The target is the Veg protein from Bacillota.

Target sequence: MKRSEALTAIRNEVEEIIGKKVQLKADKGRKRIVTREGYIESTFPNLFTVRVTNDFDENLTVSYTYSDVLTSTVQIKVVS

Starting minibinder sequence: SQEEKEQLAEVVLSIANLAKNVGGLPADEVMKIYEDFKSGKLSPKEVLAYFRKNRKELEKDPEVGKRVDIVEDTVEEILQ

Computed backbone of the complex, before any changes:
């Protein structure tokens, strides 16, 4: 099962970078690319969370699926 | 299956937060589902029943729809 193996590999990679600062480039559709920086917070079987701080000093938790990483809908770069 | 129950709570919360940003989606109802599940007032089966009943409305946003699929898969894993 090639897709399920790829998703598992992505989960393992995300687990290895828990707590690290990352840059995420997310394709929001309509040719919009949104770039965020934050810390990988938690992983779950199908999704992971990232803690980001907005311009109002509020911490936000944003989730992404491993499928989003597989399809390059979100791209992750460790920045530390 | 504690990991799967934790994922269920997180993905429902993610849906609630996404729905806040999309007009016309029932963000407050989804937040109530999250709170009731986390407090033990709702079972995983009851959570799934809500999302099945409201699937057509929720699927209007593609990011929410992906997460409704995760709710379905997660509850099926919990109940098997």
């Amino acid at each position: 099962m090639k897709r399920s193996e790829a998703l598992t590999a992505i989960r393992n990679e995300v687990e290895e970078i828990i707590g690290k600062k990352v840059q995420l480039k997310a394709d929001k559709g309509r040719k919009r690319i949104v770039t965020r920086e934050g810390y990988i917070e938690s992983t779950f079987p199908n999704l992971f969370t990232v803690r980001v701080t907005n311009d109002f000093d509020e911490n936000l938790t944003v989730s992404y699926t491993y499928s989003d990483v597989l399809t390059s809908t979100v791209q992750i770069k460790v920045v530390s | 299956s504690q990991e799967e129950k934790e994922q269920l709570a997180e993905v429902v919360l993610s849906i609630a937060n996404l729905a806040k940003n999309v007009g016309g989606l029932p963000a407050d109802e989804v937040m109530k589902i999250y709170e009731d599940f986390k407090s033990g007032k709702l079972s995983p089966k009851e959570v799934l029943a809500y999302f099945r009943k409201n699937r057509k409305e929720l699927e209007k946003d593609p990011e929410v729809g992906k997460r409704v699929d995760i709710v379905e898969d997660t509850v099926e894993e919990i109940l098997q």

All structures and mutation effects described here come from computational predictions, not from measurements.

The first candidate carries Gln7His and Ser14Thr, both in the binder's first helix. Gln7 nestles against the target's Phe44, Pro45, Asn46 and Leu47, hydrogen bonding to the backbone and side chain of Asn46, while Ser14 hydrogen bonds to target Ser63. This binder is predicted to fall far short of the starting design, which remains the template for further mutations. It has no reliable placement on the target, and either mutation could be responsible.

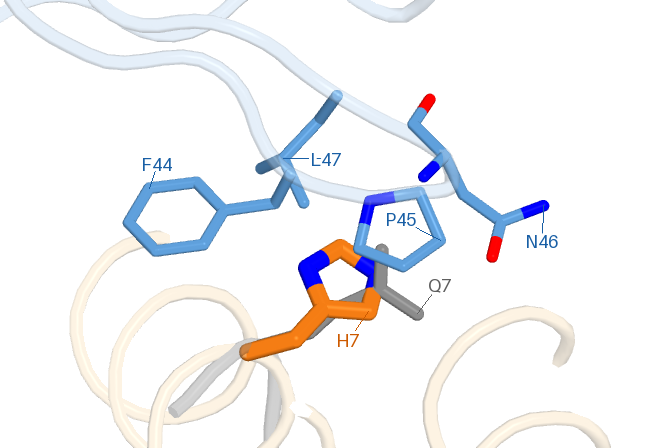
Gln7His overlaid on the template's pose, with the old side chain in gray, the new one in orange and target Phe44, Pro45, Asn46 and Leu47 in blue. The close-ups each come from a single predicted structure, whose polar contacts are dashed; a bond that most other predictions lack is treated as absent in the text.

Ser14Leu removes the binder hydroxyl that bonds to target Ser63. Its predicted effect is to weaken binding. Leucine still rests against Ser63, but the binder shifts: its Arg67 loses its own hydrogen bonds to Ser63 and replaces its Lys66 in a salt bridge with target Asp68. A small polar side chain probably suits this spot on the target's strand better than a bulky, greasy one.

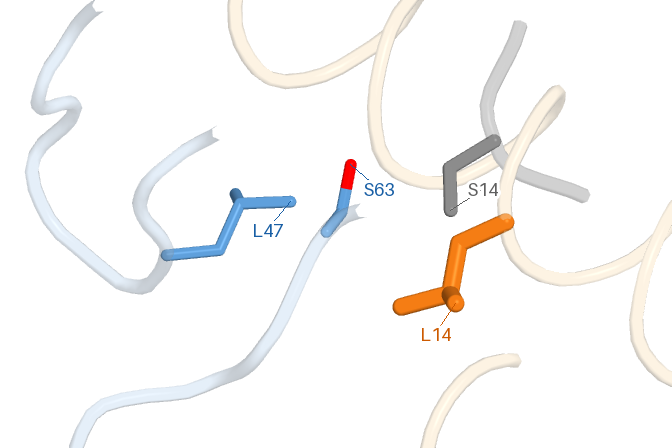
Ser14Leu beside target Leu47 and Ser63.

Next, Glu6Arg and Glu10Ala replace two helix 1 glutamates that lie against target Phe44, with Glu10 also reaching target Thr49. Together they improve the predicted affinity, and this candidate becomes the template. Both new residues still touch Phe44, the Thr49 contact goes, and binder Val11 now meets target Leu47. Clearing negative charge from around a hydrophobic patch may be what helps, though neither mutation can take the credit alone.

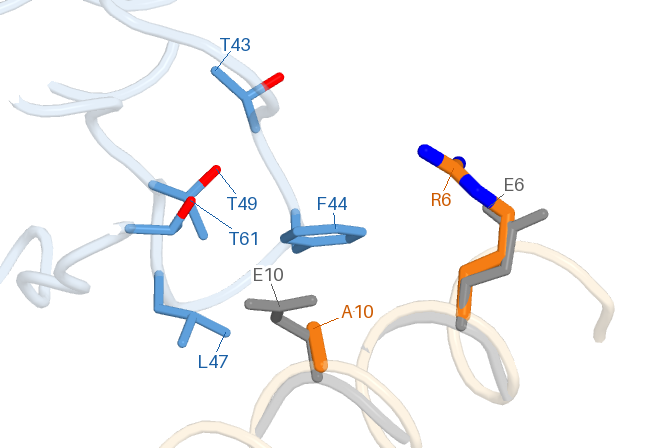
Glu6Arg and Glu10Ala near target Phe44, Leu47 and Thr49.

In helix 4, Arg67Val replaces the arginine that hydrogen bonds to the backbone and side chain of target Ser63. The resulting binder underperforms the template in the prediction. Valine only grazes Ser63, and the pose shifts, drawing binder Ser14 against target Val62 and Ser63 while binder Ile70 leaves target Asn46. These mixed changes give no clear cause, although valine's branched side chain may sit poorly in a helix.

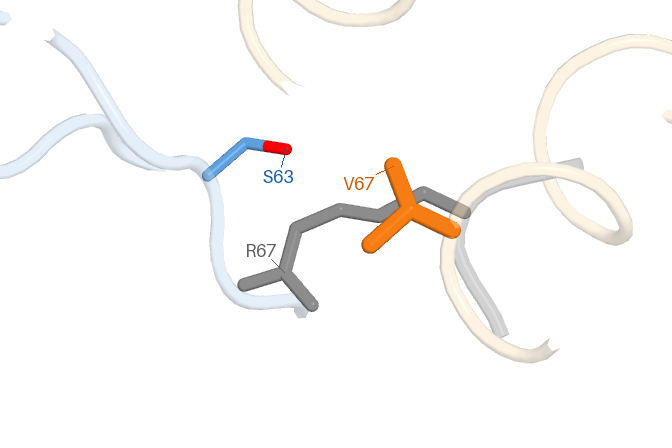
Arg67Val near target Ser63, with the template overlaid on the new pose.

Gln7Asp and Arg67Ser alter the binder's hydrogen bonding partners for target Asn46 and Ser63, respectively. Their computed effect is to weaken binding greatly, and no dependable bound structure emerges. Aspartate is shorter than glutamine and charged, so it may fail to engage Asn46, but its effect cannot be separated from the serine's.

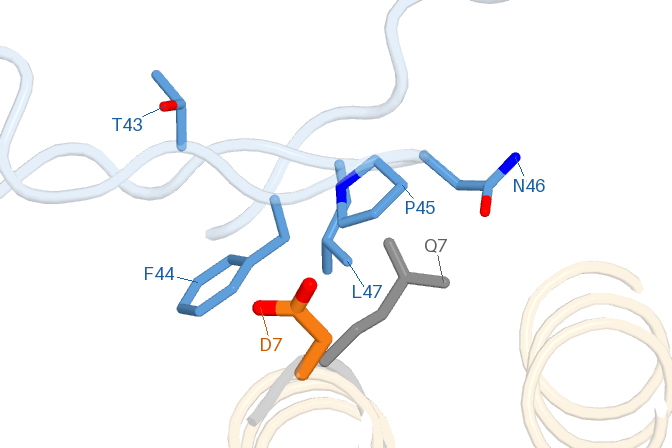
Gln7Asp overlaid on the template's pose, beside target Thr43 through Leu47.

Another candidate pairs Glu3Trp with Ile70Gly. Glu3, early in helix 1, forms a salt bridge with target Arg11 and touches target Pro45, while Ile70 in helix 4 leans on target Asn46. With both mutations, predicted affinity is severely compromised and the pose becomes uncertain. Tryptophan cannot form the salt bridge, and glycine removes packing surface and tends to loosen helices, so either could be at fault.

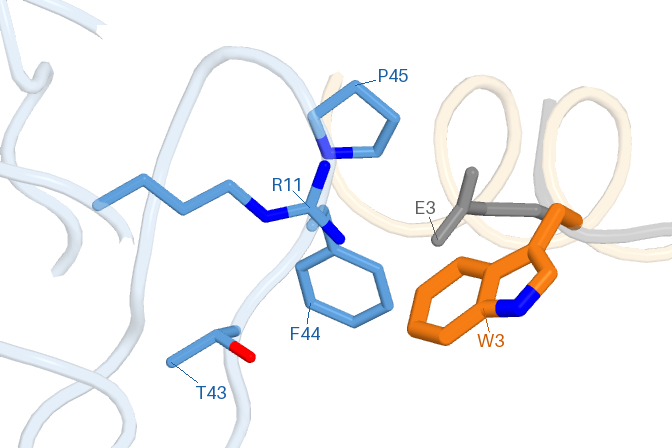
Glu3Trp overlaid on the template's pose, near target Arg11, Phe44 and Pro45.

Gln7Glu swaps the amide that bonds to target Asn46 for a carboxylate of nearly the same shape. The binder bearing it is predicted to perform far worse than the template. Glutamate keeps hydrogen bonds to Asn46 in the model but no longer packs against it, and binder Val11 loses target Leu47. The likely problem is chemical: glutamine's side chain can both donate and accept hydrogen bonds, whereas charged glutamate only accepts them and is costly to pull out of water.

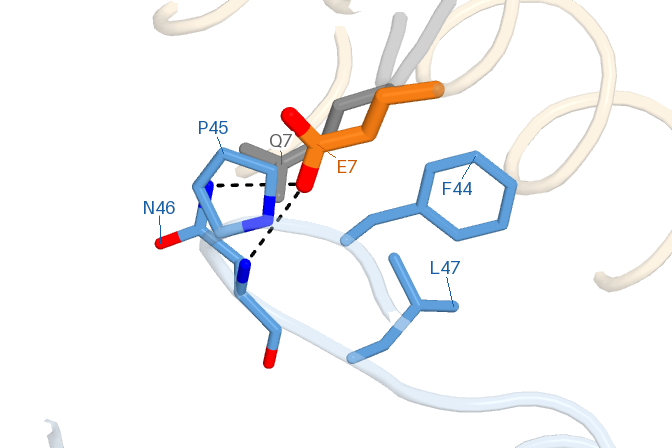
Gln7Glu beside target Phe44, Pro45, Asn46 and Leu47.

Glu3Asp shortens the binder's salt bridge partner for target Arg11, and the accompanying Arg6Leu changes a residue resting on target Phe44. What the pair does to modelled binding is weaken it. Leucine maintains the Phe44 contact, but aspartate only brushes the target's Arg11, Phe44 and Pro45. Lost reach at position 3 is a plausible cause, though the leucine may contribute.

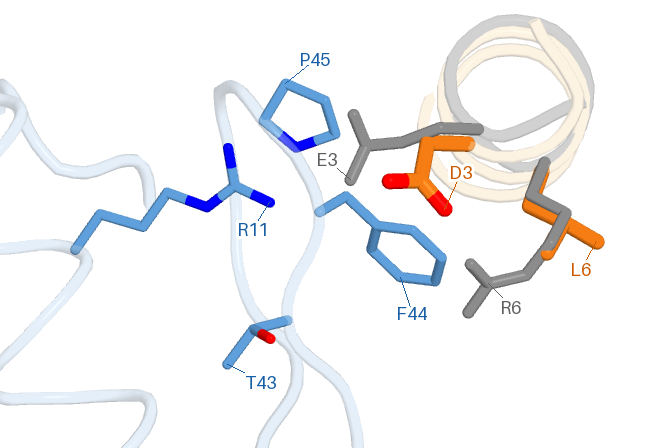
Glu3Asp and Arg6Leu near target Arg11, Phe44 and Pro45.

Arg6Val and Gln7Leu put hydrophobic side chains at neighboring binder positions that touch target Phe44, the second of which also bonds to target Asn46. Introduced together, they give a much lower predicted affinity, with no trustworthy pose. Leucine is close to glutamine in size but cannot make its side chain hydrogen bonds, which may explain part of the loss.

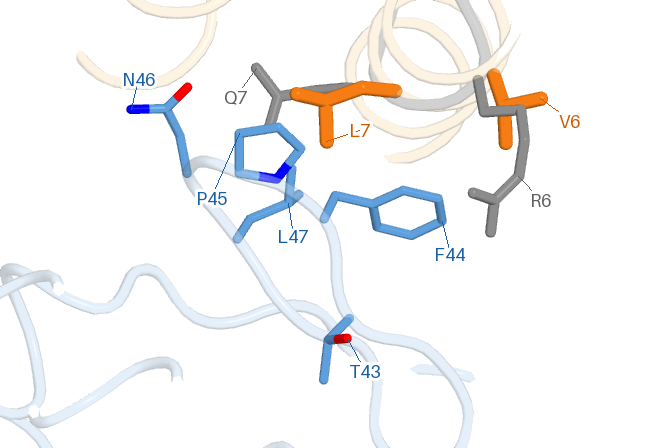
Arg6Val and Gln7Leu overlaid on the template's pose, beside target Thr43 through Leu47.

Ala10Arg enlarges a small residue facing target Phe44, while Glu63Asn removes a negative charge on binder helix 4 that sits near the target's likewise negative Asp68. This candidate trails the template by a wide margin in the prediction, and its placement is unresolved. Easing charge repulsion would normally help, so suspicion falls on a long, charged arginine crowding Phe44, but the pairing leaves that unproven.

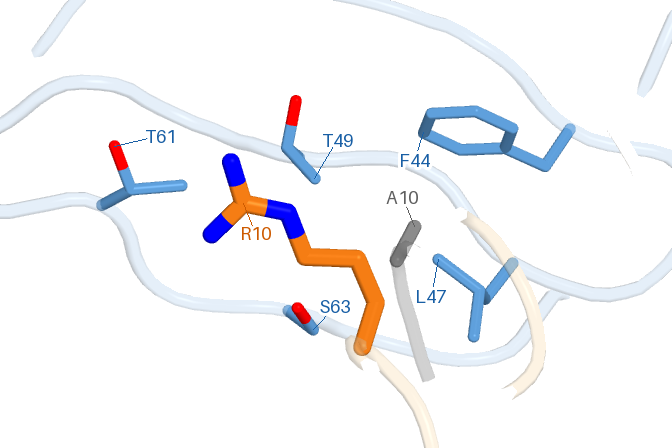
Ala10Arg among target Phe44, Leu47, Thr49, Thr61 and Ser63.

Gln7Phe and Ala10Val add bulk on successive turns of helix 1, where both existing residues touch target Phe44. Their expected effect is a sharp weakening of binding. There is no reliable complex to inspect, but phenylalanine lacks the amide that engages target Asn46, and valine may fit less easily than alanine.

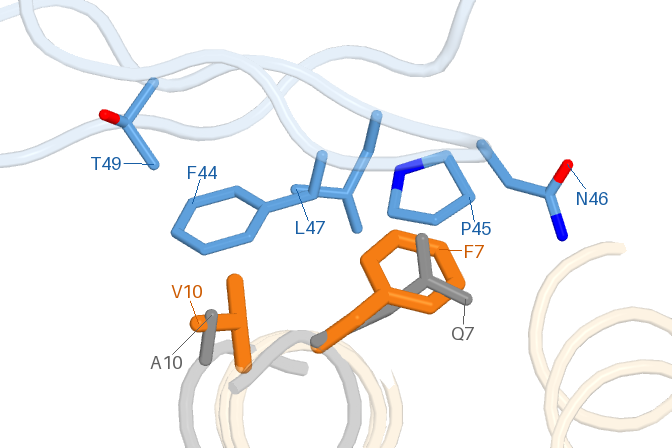
Gln7Phe and Ala10Val near target Phe44, Asn46, Leu47 and Thr49.

Gln7Trp and Ile70Met change two binder residues that meet target Asn46 from different helices. The computed affinity drops steeply, and the binder finds no convincing position. Tryptophan's large ring system may be too much for the space glutamine occupies, although a cost from methionine cannot be excluded.

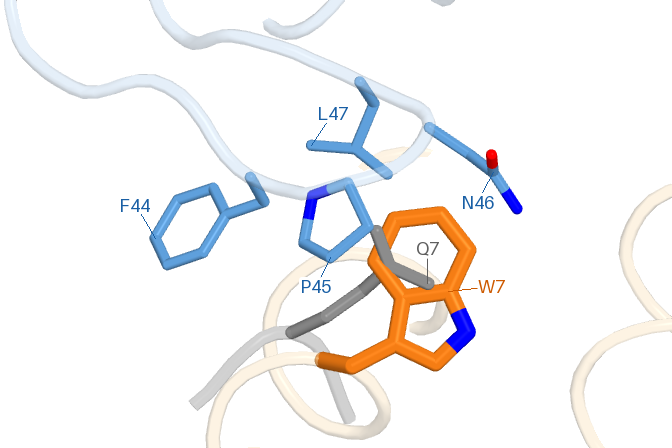
Gln7Trp beside target Phe44 through Leu47.

The next candidate combines Gln7Arg, facing the target's Asn46 loop, with Lys66Arg, at the helix 4 salt bridge to target Asp68. It is predicted to underperform the template badly, with no settled pose. Lys66Arg preserves a positive charge whereas Gln7Arg introduces one, so the latter looks like the more disruptive change.

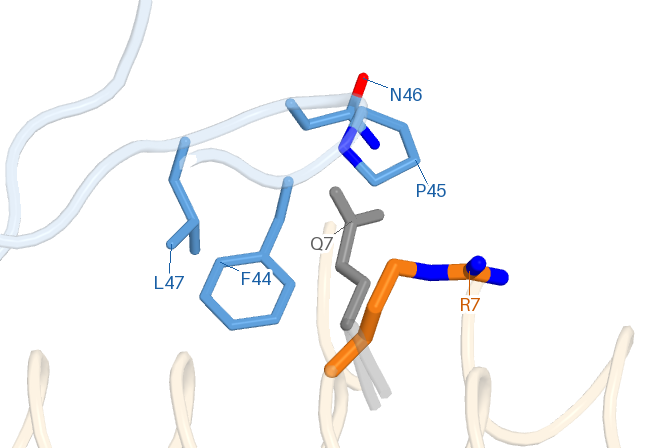
Gln7Arg in the double mutant, beside target Phe44 through Leu47.

Gln7Arg now appears alone, replacing the amide at target Asn46 while binder Lys66 stays in place. Its predicted effect is to weaken binding drastically, again leaving the pose undefined. This mutation is therefore enough to cause a large loss without Lys66Arg, probably because arginine's length and charge do not fit against the loop.

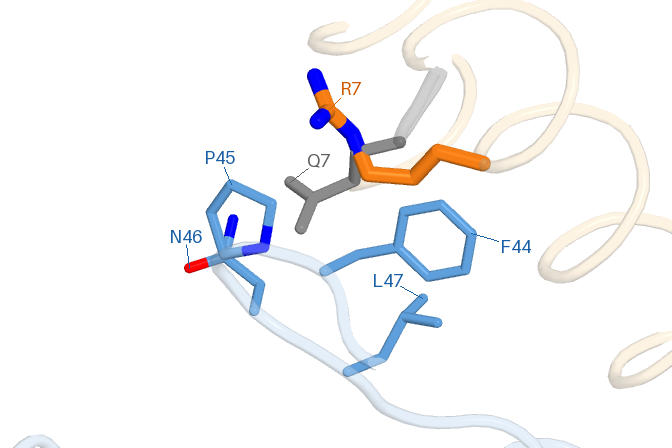
Gln7Arg alone, beside target Phe44 through Leu47.

Gln7Tyr offers an aromatic ring and a hydroxyl to the stretch from target Phe44 to Leu47, where glutamine sits. Introduced into the binder, it gives a far poorer predicted affinity and no credible binding geometry. Tyrosine can hydrogen bond, but its hydroxyl lies at the end of a rigid ring, presumably out of position to stand in for the amide.

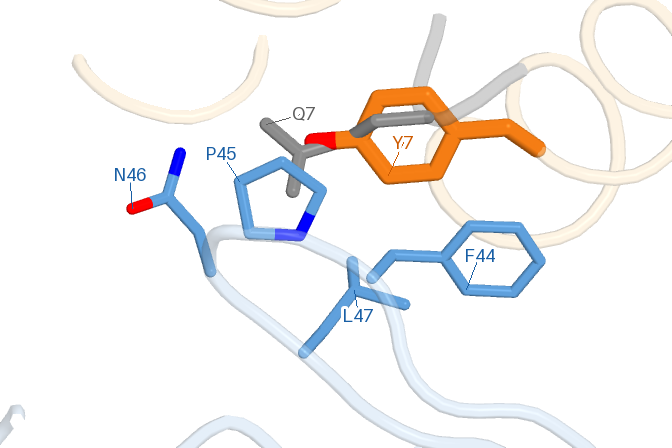
Gln7Tyr beside target Phe44, Pro45, Asn46 and Leu47.

Gln7Ile places a compact, branched hydrocarbon where glutamine contacts those same target residues. The binder bearing it falls far behind the template in the prediction and cannot be placed with confidence. Despite hydrophobic neighbors such as target Phe44 and Leu47, a greasy side chain apparently cannot make up for the polar contacts with Asn46.

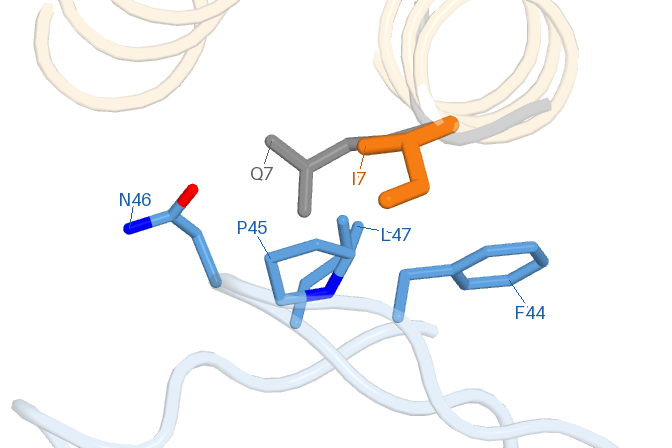
Gln7Ile overlaid on the template's pose, beside target Phe44 through Leu47.

Gln7Met and Ser14Gln change the helix 1 residues that hydrogen bond to target Asn46 and Ser63. Their modelled effect is much weaker binding, with the arrangement of the complex left in doubt. Methionine has roughly glutamine's reach without its amide, and glutamine at position 14 may be too large, so both are plausible contributors.

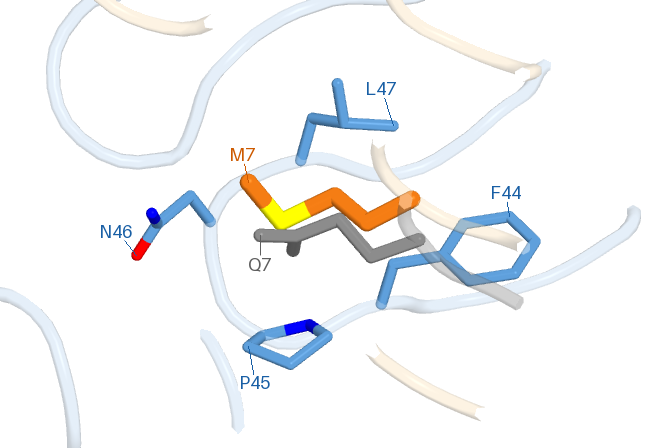
Gln7Met beside target Phe44 through Leu47.

Arg67Ala trims the helix 4 side chain that hydrogen bonds to target Ser63 down to a methyl group. Predicted affinity improves, and this candidate becomes the template, with Arg6 and Ala10 retained. Alanine makes no lasting target contact, but the binder repositions. Its Leu13 meets target Thr61, and its Ser14 gains contact with target Val62 and a hydrogen bond to the Ser63 backbone. Binder Glu63 moves away from target Asp68, and binder Ile70 leaves target Asn46.

Removing the arginine may let helix 1 settle along the target's strand. Valine produced several of the same changes yet fared worse, so alanine's smaller size or greater comfort in a helix probably matters too.

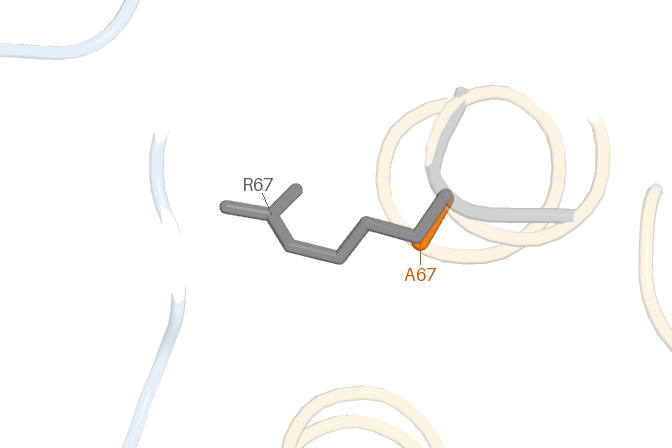
Arg67Ala with the template overlaid on the new pose and no target residue close enough to draw.

Asn21Met and Glu77Gln act at the margins of the interface: Asn21 in helix 1 has no consistent target contact, and Glu77 in helix 4 only skims target Asn46. The binder bearing both is predicted to outperform the template, and both are kept. Met21 lies against target Leu60, Gln77 hydrogen bonds to Asn46, and binder Lys20 gains a salt bridge with target Glu58. The new hydrophobic contact and the neutral amide plausibly extend the interface, though their separate contributions are unknown.

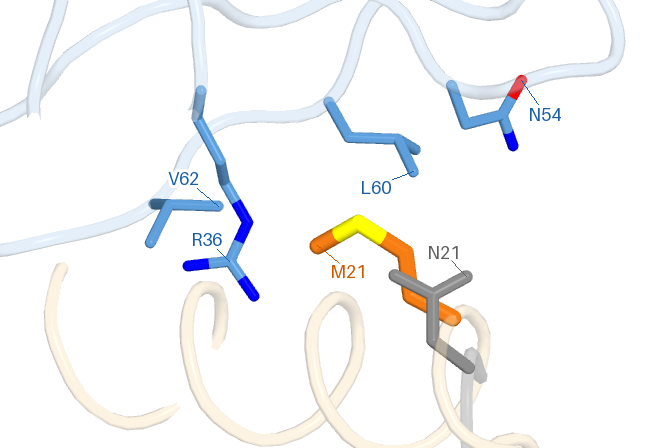
Asn21Met near target Arg36, Asn54, Leu60 and Val62.

That candidate is the best of the series, with predicted binding far better than that of the starting design. It carries Glu6Arg, Glu10Ala, Asn21Met, Arg67Ala and Glu77Gln.

Final sequence: SQEEKRQLAAVVLSIANLAKMVGGLPADEVMKIYEDFKSGKLSPKEVLAYFRKNRKELEKDPEVGKAVDIVEDTVEQILQ

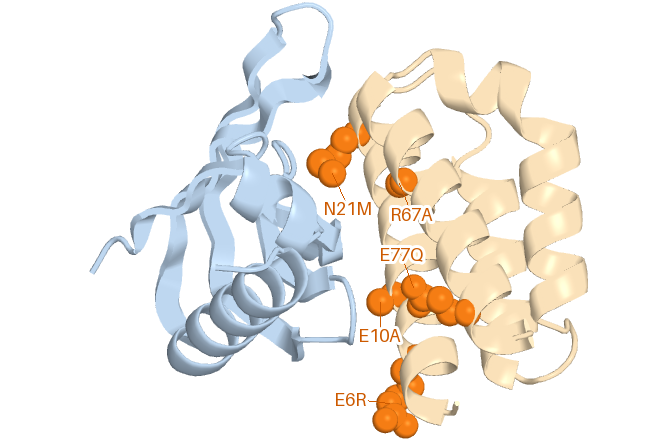
The final complex, with the target in pale blue, the binder in pale orange and the side chains that differ from the start as orange spheres.

Against this target, the predictions most consistently favor glutamine at binder position 7, where a neutral amide fits against the target's Phe44 to Leu47 stretch and hydrogen bonds to Asn46. Glutamate, arginine, tyrosine and isoleucine each cause a large predicted loss alone, as does every pair that replaces this glutamine. Nearby, the favored binder has Glu3 reaching target Arg11, Arg6 and a small Ala10 on target Phe44, and Val11 on target Leu47. The evidence at positions 3, 6 and 10 comes only from paired mutations.

Farther along helix 1, the predictions prefer a small, polar Ser14 at target Ser63. In the final model, binder Leu13, Leu18 and Met21 cover target Thr61, Val62 and Leu60, respectively, while binder Asn17 bonds to the Thr61 backbone. Helix 4 contributes Ile70 against target Thr65 and the amide of Gln77 at target Asn46. Salt bridges link binder Lys20, Asp61, Glu63 and Lys66 to target Glu58, Lys28, Arg36 and Asp68, in that order, though none is tested in isolation.

The predictions argue against replacing Gln7, against bulk at position 14 and, more tentatively, against bulk at position 10 or a shorter acid at position 3. At position 67 they favor alanine over arginine or valine, apparently because a small, helix-friendly residue leaves room for the rest of the binder to meet the target.